# Designing a minibinder against a bacterial calcium-binding protein

The target is a bacterial calcium-binding protein: MRILFTIAHFFNPEGSGKHGSLRKDPQTRRIALTTCLTALRALYAKSQYIIDISRYQAIPANQSHSHDIDIIVCTTKGFHLLSQIPLSSDFLMHHSTNVEPMLLGFECQEVMKSCLGKYDYYCYLEDDLILHDPWLFVKLNWFNHHTGNGNLLQPNRYEISPLGAVPKAYIDGDLKPEITAKFQNIREQYQLKGKIMEKVIAFHRTLNPHSGCYFLNAEQMKEWASKPYFLDRDTSFIGPLESAATLGIMRTFKIYKPAAADASFLEIQHFGTTFLSLIDNQIPLLQKQVSTQDKTESKTKNQEEKEVKTENNPEKK

The starting binder is: MSEAARTYLEEQVRIFVKYLRKNKKGKDPDMMEYARFRFAMFMADQGYDRREVMRLLRRELAK

Modelled complex:
Amino acid sequence: MRILFTIAHFFNPEGSGKHGSLRKDPQTRRIALTTCLTALRALYAKSQYIIDISRYQAIPANQSHSHDIDIIVCTTKGFHLLSQIPLSSDFLMHHSTNVEPMLLGFECQEVMKSCLGKYDYYCYLEDDLILHDPWLFVKLNWFNHHTGNGNLLQPNRYEISPLGAVPKAYIDGDLKPEITAKFQNIREQYQLKGKIMEKVIAFHRTLNPHSGCYFLNAEQMKEWASKPYFLDRDTSFIGPLESAATLGIMRTFKIYKPAAADASFLEIQHFGTTFLSLIDNQIPLLQKQVSTQDKTESKTKNQEEKEVKTENNPEKK
Amino acid sequence: MSEAARTYLEEQVRIFVKYLRKNKKGKDPDMMEYARFRFAMFMADQGYDRREVMRLLRRELAK
């Protein structure tokens, strides 16, 4: 396939943590961006190999799910780190703009519009999201083929840490129903099911369709681009960042995520621990003490209760 | 906090409040609360103190 990735990247060096008052300095942001971009080529580009030890040869690998990929990084007003990351000049294309930083996600949509008909997938990512699943597009093709292009599968976004109360948490739990009710009806076609490798996977309409990314096939991108609200730059869903990543697709498609019991079926890492650090501090851990045998049953029940409670009880003092 | 880091924070707060005011009519109060929380987390991800961000948001909204 031919895949377009568009990345919104912003960093103001004058507001950076290099002055000692900020914990996330330019180095942390460089690592996040480099990791985001490297993952795209490592997982999905054709230049993948096996070292044949017996013959001292590199032989091709992963040809069944490797693709022709283009990476376009959108920046504004010169506020970026692209000159400070150790990537080759042909690794990505730089698209400079003069828009306000919080609107960069809409510039990625302009780029995708200008490329209509040239790709099989049109993808948006925030600059701190890391893909780990080489089978992402195989799963998306499977979902779209069986459910139709009116349905959009979104990943569950998570953080990980070796520190703190838990090693992993999904960070986009349910919002209150009123927050999205004017843009979607989640009771319409609430659940879809599929079977893969003898496992039944449930997909639910979500009270929080935001993932900081989206992955549209050519028909989905064409459908969205045909809408009167496409590129209207409406910022009314939460804020400008969430609106750019979510509002247009929420108005156009029925958005699904893997259900909580199988949340990892399609997931993406958010770099850092900002949300994870809230658990057992500002967000209570409502888990009963469990044995290893009971952990799965209690975890499933607590995940359902936590998603509802997290949605209705955001971090506020 | 450096003067440059403070200037950037205050500018981002002003820009965000401008978007909040533009979209305030007909908005759910819980969405507005969550939007402020998400902005504060976005600034915390850049190394700012979340409580200071919330303080500056309240000050700017009061104008």

All structures and binding outcomes here are computed predictions, not measurements.

## Helix 2 and its neighbours

Does tryptophan in place of the binder's Phe42 improve binding to the target?

Prediction: Yes. On helix 2, Phe42 rests against target Leu241. Tryptophan keeps that contact and reaches the target's Phe10, Pro101 and Met102, while binder Tyr48 meets target Gly15. The larger ring probably covers this nonpolar patch more fully. This design becomes the baseline, on which the next trial builds.

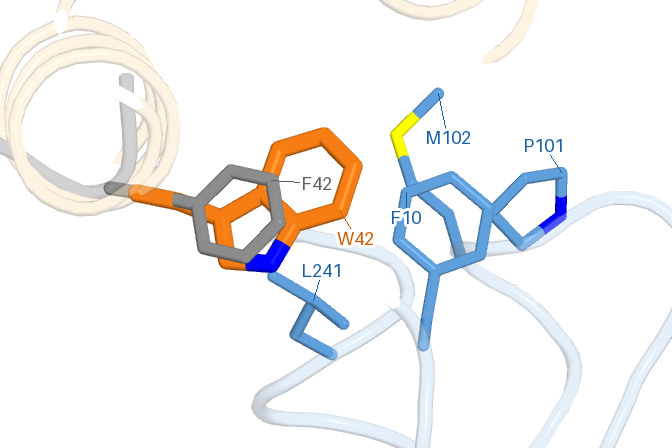
Tryptophan (orange) in place of binder Phe42 (gray), with target Phe10, Pro101, Met102 and Leu241 (blue). The close-ups each come from a single predicted structure, whose polar contacts are dashed; only those that persist from model to model count as bonds in the text.

What does alanine in place of the binder's Asp30 do to affinity?

Prediction: Raises it. Asp30, on helix 2, forms a salt bridge with target Lys176. Alanine gives up the charge pairing but still touches that lysine and adds target Ile179. A small, helix-favoring side chain may be worth more here than the bridge. Elsewhere, binder Tyr19 gains target Thr235, and binder Trp42 loses target Phe10 and Pro101. Ala30 joins the baseline.

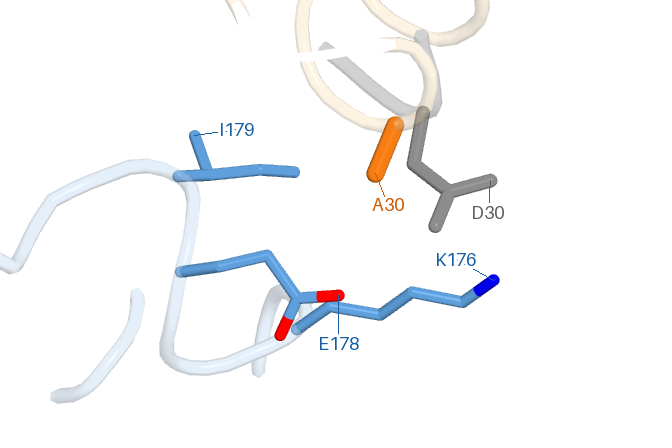
Alanine in place of binder Asp30, with target Lys176, Glu178 and Ile179.

Is binding better with isoleucine in place of the binder's Leu20 and tryptophan in place of its Asp45, or not?

Prediction: It is far worse. Position 20, on helix 1, only grazes target Ile238 with either side chain. On helix 2, Asp45 hydrogen-bonds to target Thr274, near the like-charged target Asp128. Tryptophan instead lies against the target's Arg29, Ala32, Asp128 and Phe271 and hydrogen-bonds to its Asp127. A bulky ring may suit these charged surroundings poorly, though the trial cannot separate the two replacements. Neither is kept.

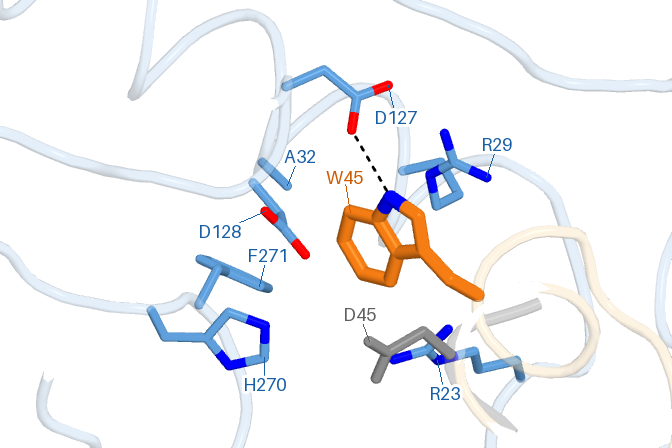
Tryptophan in place of binder Asp45, with target residues including Arg29, Asp127, Asp128 and Phe271.

Do tyrosine in place of the binder's Ala35 and histidine in place of its Asp49 improve binding?

Prediction: No, they make it much worse. Ala35 on helix 2 sits against target Ile238, and Asp49, in a loop, against target His19. The altered binder cannot be placed reliably, so there are no new contacts to interpret. Tyrosine might be too large for its site, but either replacement could be responsible. Both are dropped.

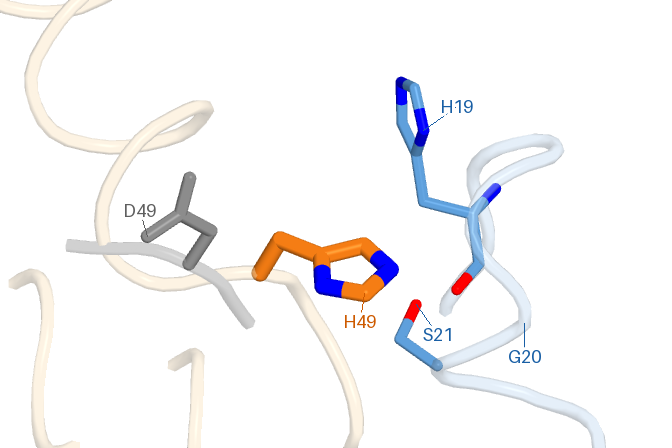
Histidine in place of binder Asp49, with target His19, Gly20 and Ser21.

## The nonpolar faces of the helices

What does methionine in place of the binder's Gln12 do to affinity?

Prediction: Raises it. Gln12, on helix 1, only brushes the target's Pro101 and Met102. Methionine settles against Met102, plausibly because a flexible nonpolar chain suits that neighbour better than an amide does. Binder Lys18 also gains a salt bridge to target Glu100, binder Met31 reaches target Phe237, and binder Gly47 makes a backbone-to-backbone hydrogen bond with target Lys18. Met12 enters the baseline.

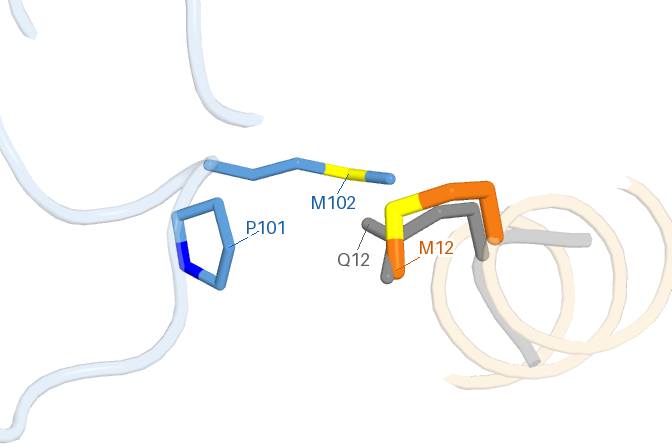
Methionine in place of binder Gln12, with target Pro101 and Met102.

Is binding better with methionine in place of the binder's Phe37, or not?

Prediction: It is far worse. From helix 2, Phe37 leans on the target's Phe275 and Leu278, whereas methionine finds no lasting partner. Binder Asp28 and Ala30 also lose target Glu178, and binder Met31 loses target Phe237. Being nonpolar seems insufficient here, and the ring's broad, rigid shape probably matters. Phe37 stays.

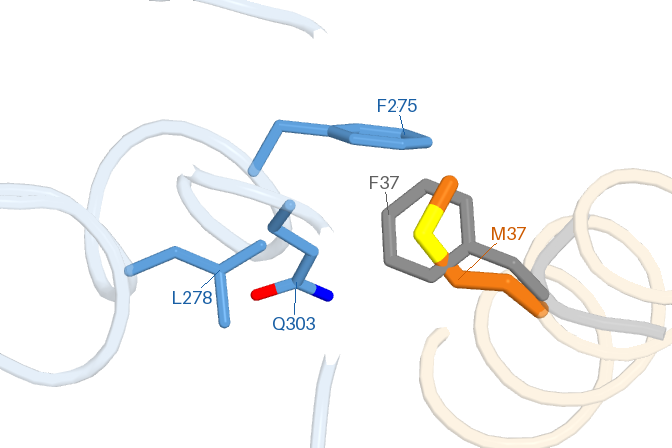
Methionine in place of binder Phe37, with target Phe275, Leu278 and Gln303.

## The loops and the target's polar residues

Does glutamate in place of the binder's Gly47 improve binding?

Prediction: No, it is roughly neutral. This loop position trades its backbone hydrogen bond to target Lys18 for a salt bridge with the same residue. The new negative charge also lies near target Asp25, so gains and costs may cancel. The baseline keeps glycine.

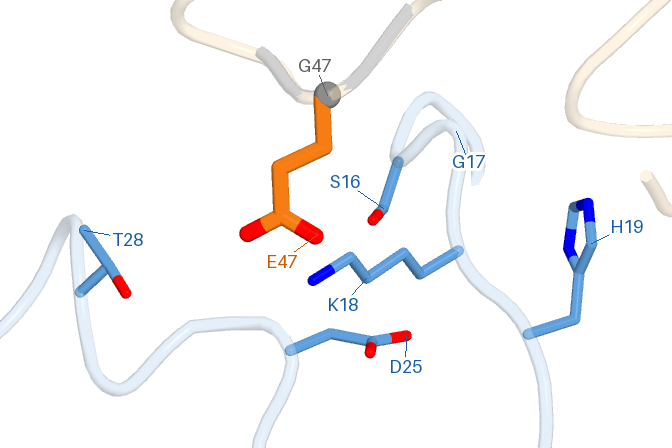
Glutamate in place of binder Gly47, with target residues including Lys18 and Asp25.

What happens to affinity with methionine in place of both Lys27 and Arg38 of the binder?

Prediction: It rises. In a loop, Lys27 touches target Ser236 and hydrogen-bonds to the backbone of target Ile238; Met27 simply rests against Ile238. On helix 2, Arg38 forms salt bridges with the target's Asp172 and Glu242 but sits near its positive Arg157. Met38 sheds all these charge interactions while retaining target Ile238 and Phe275. Avoiding repulsion and the cost of stripping water from charges may outweigh the lost bonds, though neither replacement can be credited alone. Both join the baseline.

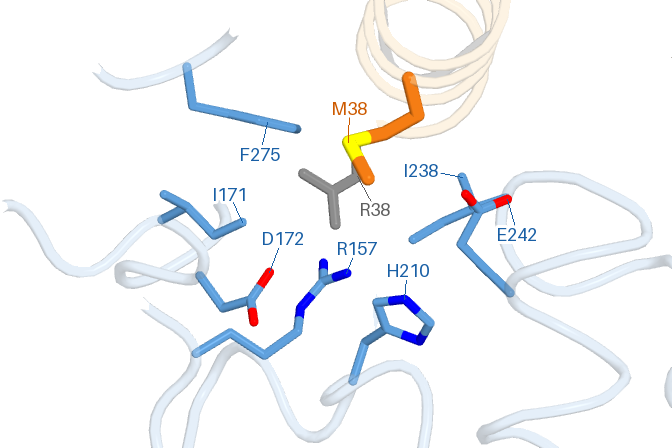
Methionine in place of binder Arg38, with target residues including Arg157, Asp172, Ile238, Glu242 and Phe275.

Is binding better with glutamine in place of the binder's Ala44, or not?

Prediction: Not better; about the same. Ala44, on helix 2, hardly reaches target Thr274. The longer glutamine makes fuller contact, but binder Asp45 loses a hydrogen bond to target His270, perhaps offsetting the gain. Ala44 stays.

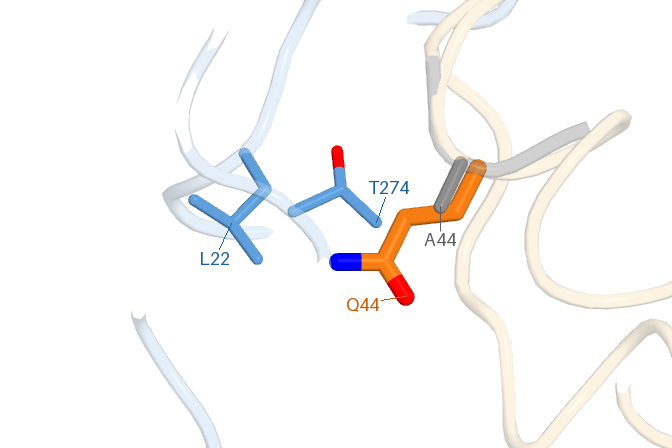
Glutamine in place of binder Ala44, with target Leu22 and Thr274.

## Around the target's Ile238

Do alanine in place of the binder's Met31 and arginine in place of its Met43 improve binding?

Prediction: No, they make it far worse. Both lie on helix 2. Met31 spans the target's Ile179, Phe237 and Ile238, while alanine reaches only Ile179. Position 43 has no consistent target contact before or after, and the binder shifts on the target. Lost packing, the new charge or both could be the cause. Neither replacement is kept.

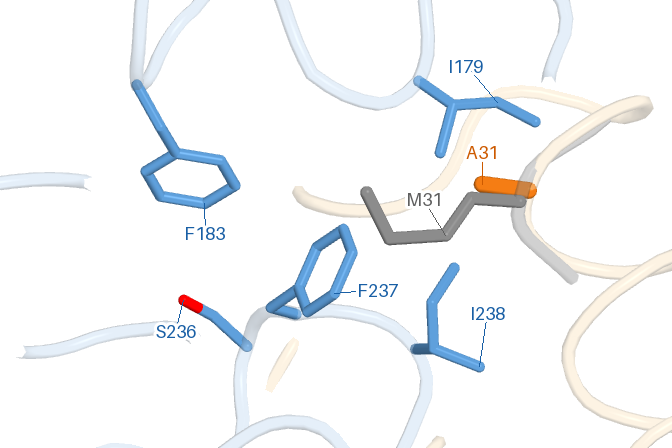
Alanine in place of binder Met31, with target residues including Ile179, Phe237 and Ile238.

What does glycine in place of the binder's Ala35 do to affinity?

Prediction: Leaves it essentially alone. Removing the methyl group from this helix 2 position reduces its contact with target Ile238 to a faint one. That contact apparently contributes little, perhaps because other binder residues also cover Ile238. The baseline keeps alanine.

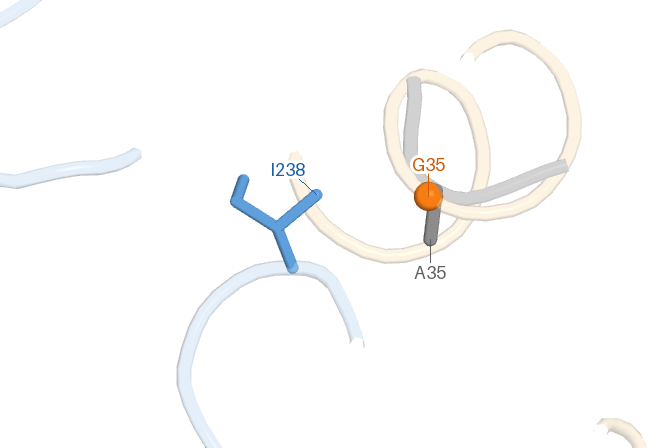
Glycine in place of binder Ala35, with target Ile238.

## Aromatic and methionine side chains along the helices

Is binding better with phenylalanine in place of the binder's Tyr8, or not?

Prediction: Not better; largely unchanged. On helix 1, either ring lies against the target's Phe10 and Asn12. Phenylalanine exchanges target Gly15 for target Phe79, while binder Met12 gains target Pro101 and binder Trp42 regains target Phe10. The hydroxyl appears dispensable, but Tyr8 stays in the baseline.

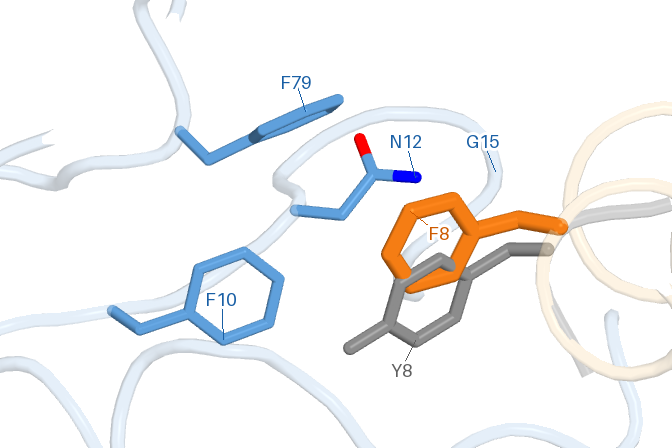
Phenylalanine in place of binder Tyr8, with target Phe10, Asn12, Gly15 and Phe79.

Does proline in place of the binder's Phe39 improve binding?

Prediction: No, it makes binding much worse. Phe39 presses against target Met102, whereas proline only skims target Leu241. Proline lacks the backbone hydrogen that helices use for bonding, so it may also distort helix 2. The binder shifts, gaining some contacts along helix 1 but losing hydrogen bonds from its Asn23 to target Thr235 and from its Gly26 to target Lys182. Phe39 stays.

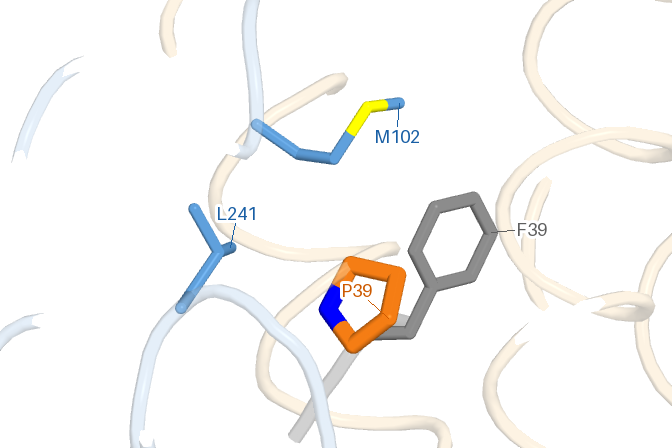
Proline in place of binder Phe39, with target Met102 and Leu241.

What does alanine in place of the binder's Met31 do to affinity on its own?

Prediction: Leaves it about where it is. Alanine again keeps target Ile179 and loses target Phe237 and Ile238, and binder Asp45 loses its hydrogen bond to target His270. Since these losses are tolerated, the earlier pair's large drop points to Arg43, alone or combined with Ala31, although the contacts do not show why. Met31 stays.

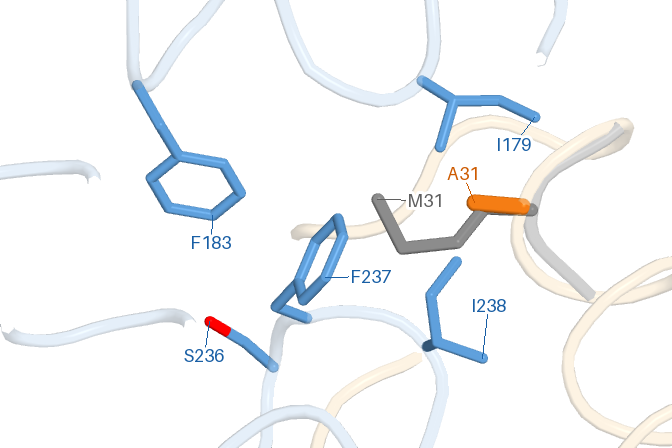
Alanine in place of binder Met31, with target Ile179, Phe183, Ser236, Phe237 and Ile238.

## The whole interface

The best design carries Met12, Met27, Ala30, Met38 and Trp42, and is predicted to bind far better than the starting binder, with a confidently modelled interface.

Its sequence is: MSEAARTYLEEMVRIFVKYLRKNKKGMDPAMMEYARFMFAMWMADQGYDRREVMRLLRRELAK

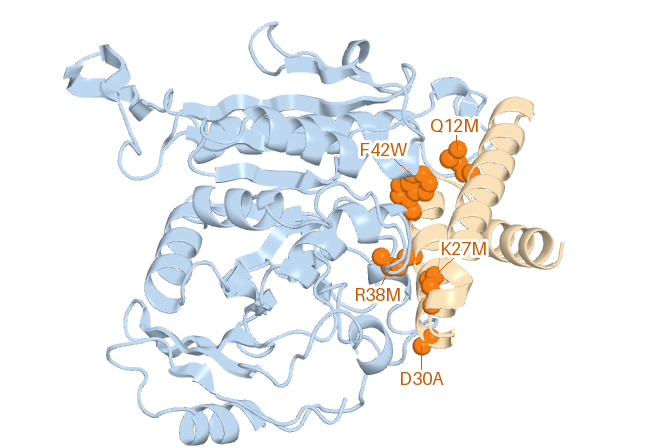
The final complex, with the target pale blue, the binder pale orange and the side chains that differ from the start as orange spheres.

The predictions favor a largely nonpolar face across both binder helices. Binder Met12, Ile15, Phe16, Phe39 and Trp42 gather around target Met102, with methionine preferred to glutamine at 12 and the larger ring preferred at 42. Binder Met27, Met31, Tyr34, Ala35 and Met38 cover target Ile238, while binder Phe37 and Met41 meet target Phe275 and Leu278. Alanine is favored over aspartate at 30, as are methionines at 27 and 38, taken together, over the charged originals. Polar links remain from binder Lys18 and Tyr19 to target Glu100, from binder Asn23 to target Thr235, and from binder Asp45 to target His270 and Thr274.

Smaller residues at binder position 31 or 35 are tolerated, as is phenylalanine at 8, while glutamine at 44 or glutamate at 47 brings no clear predicted gain. The predictions argue against trading the ring at 37 for methionine or putting proline at 39. Tryptophan at 45, tyrosine at 35 and arginine at 43 also call for caution, though each is tested only alongside another replacement.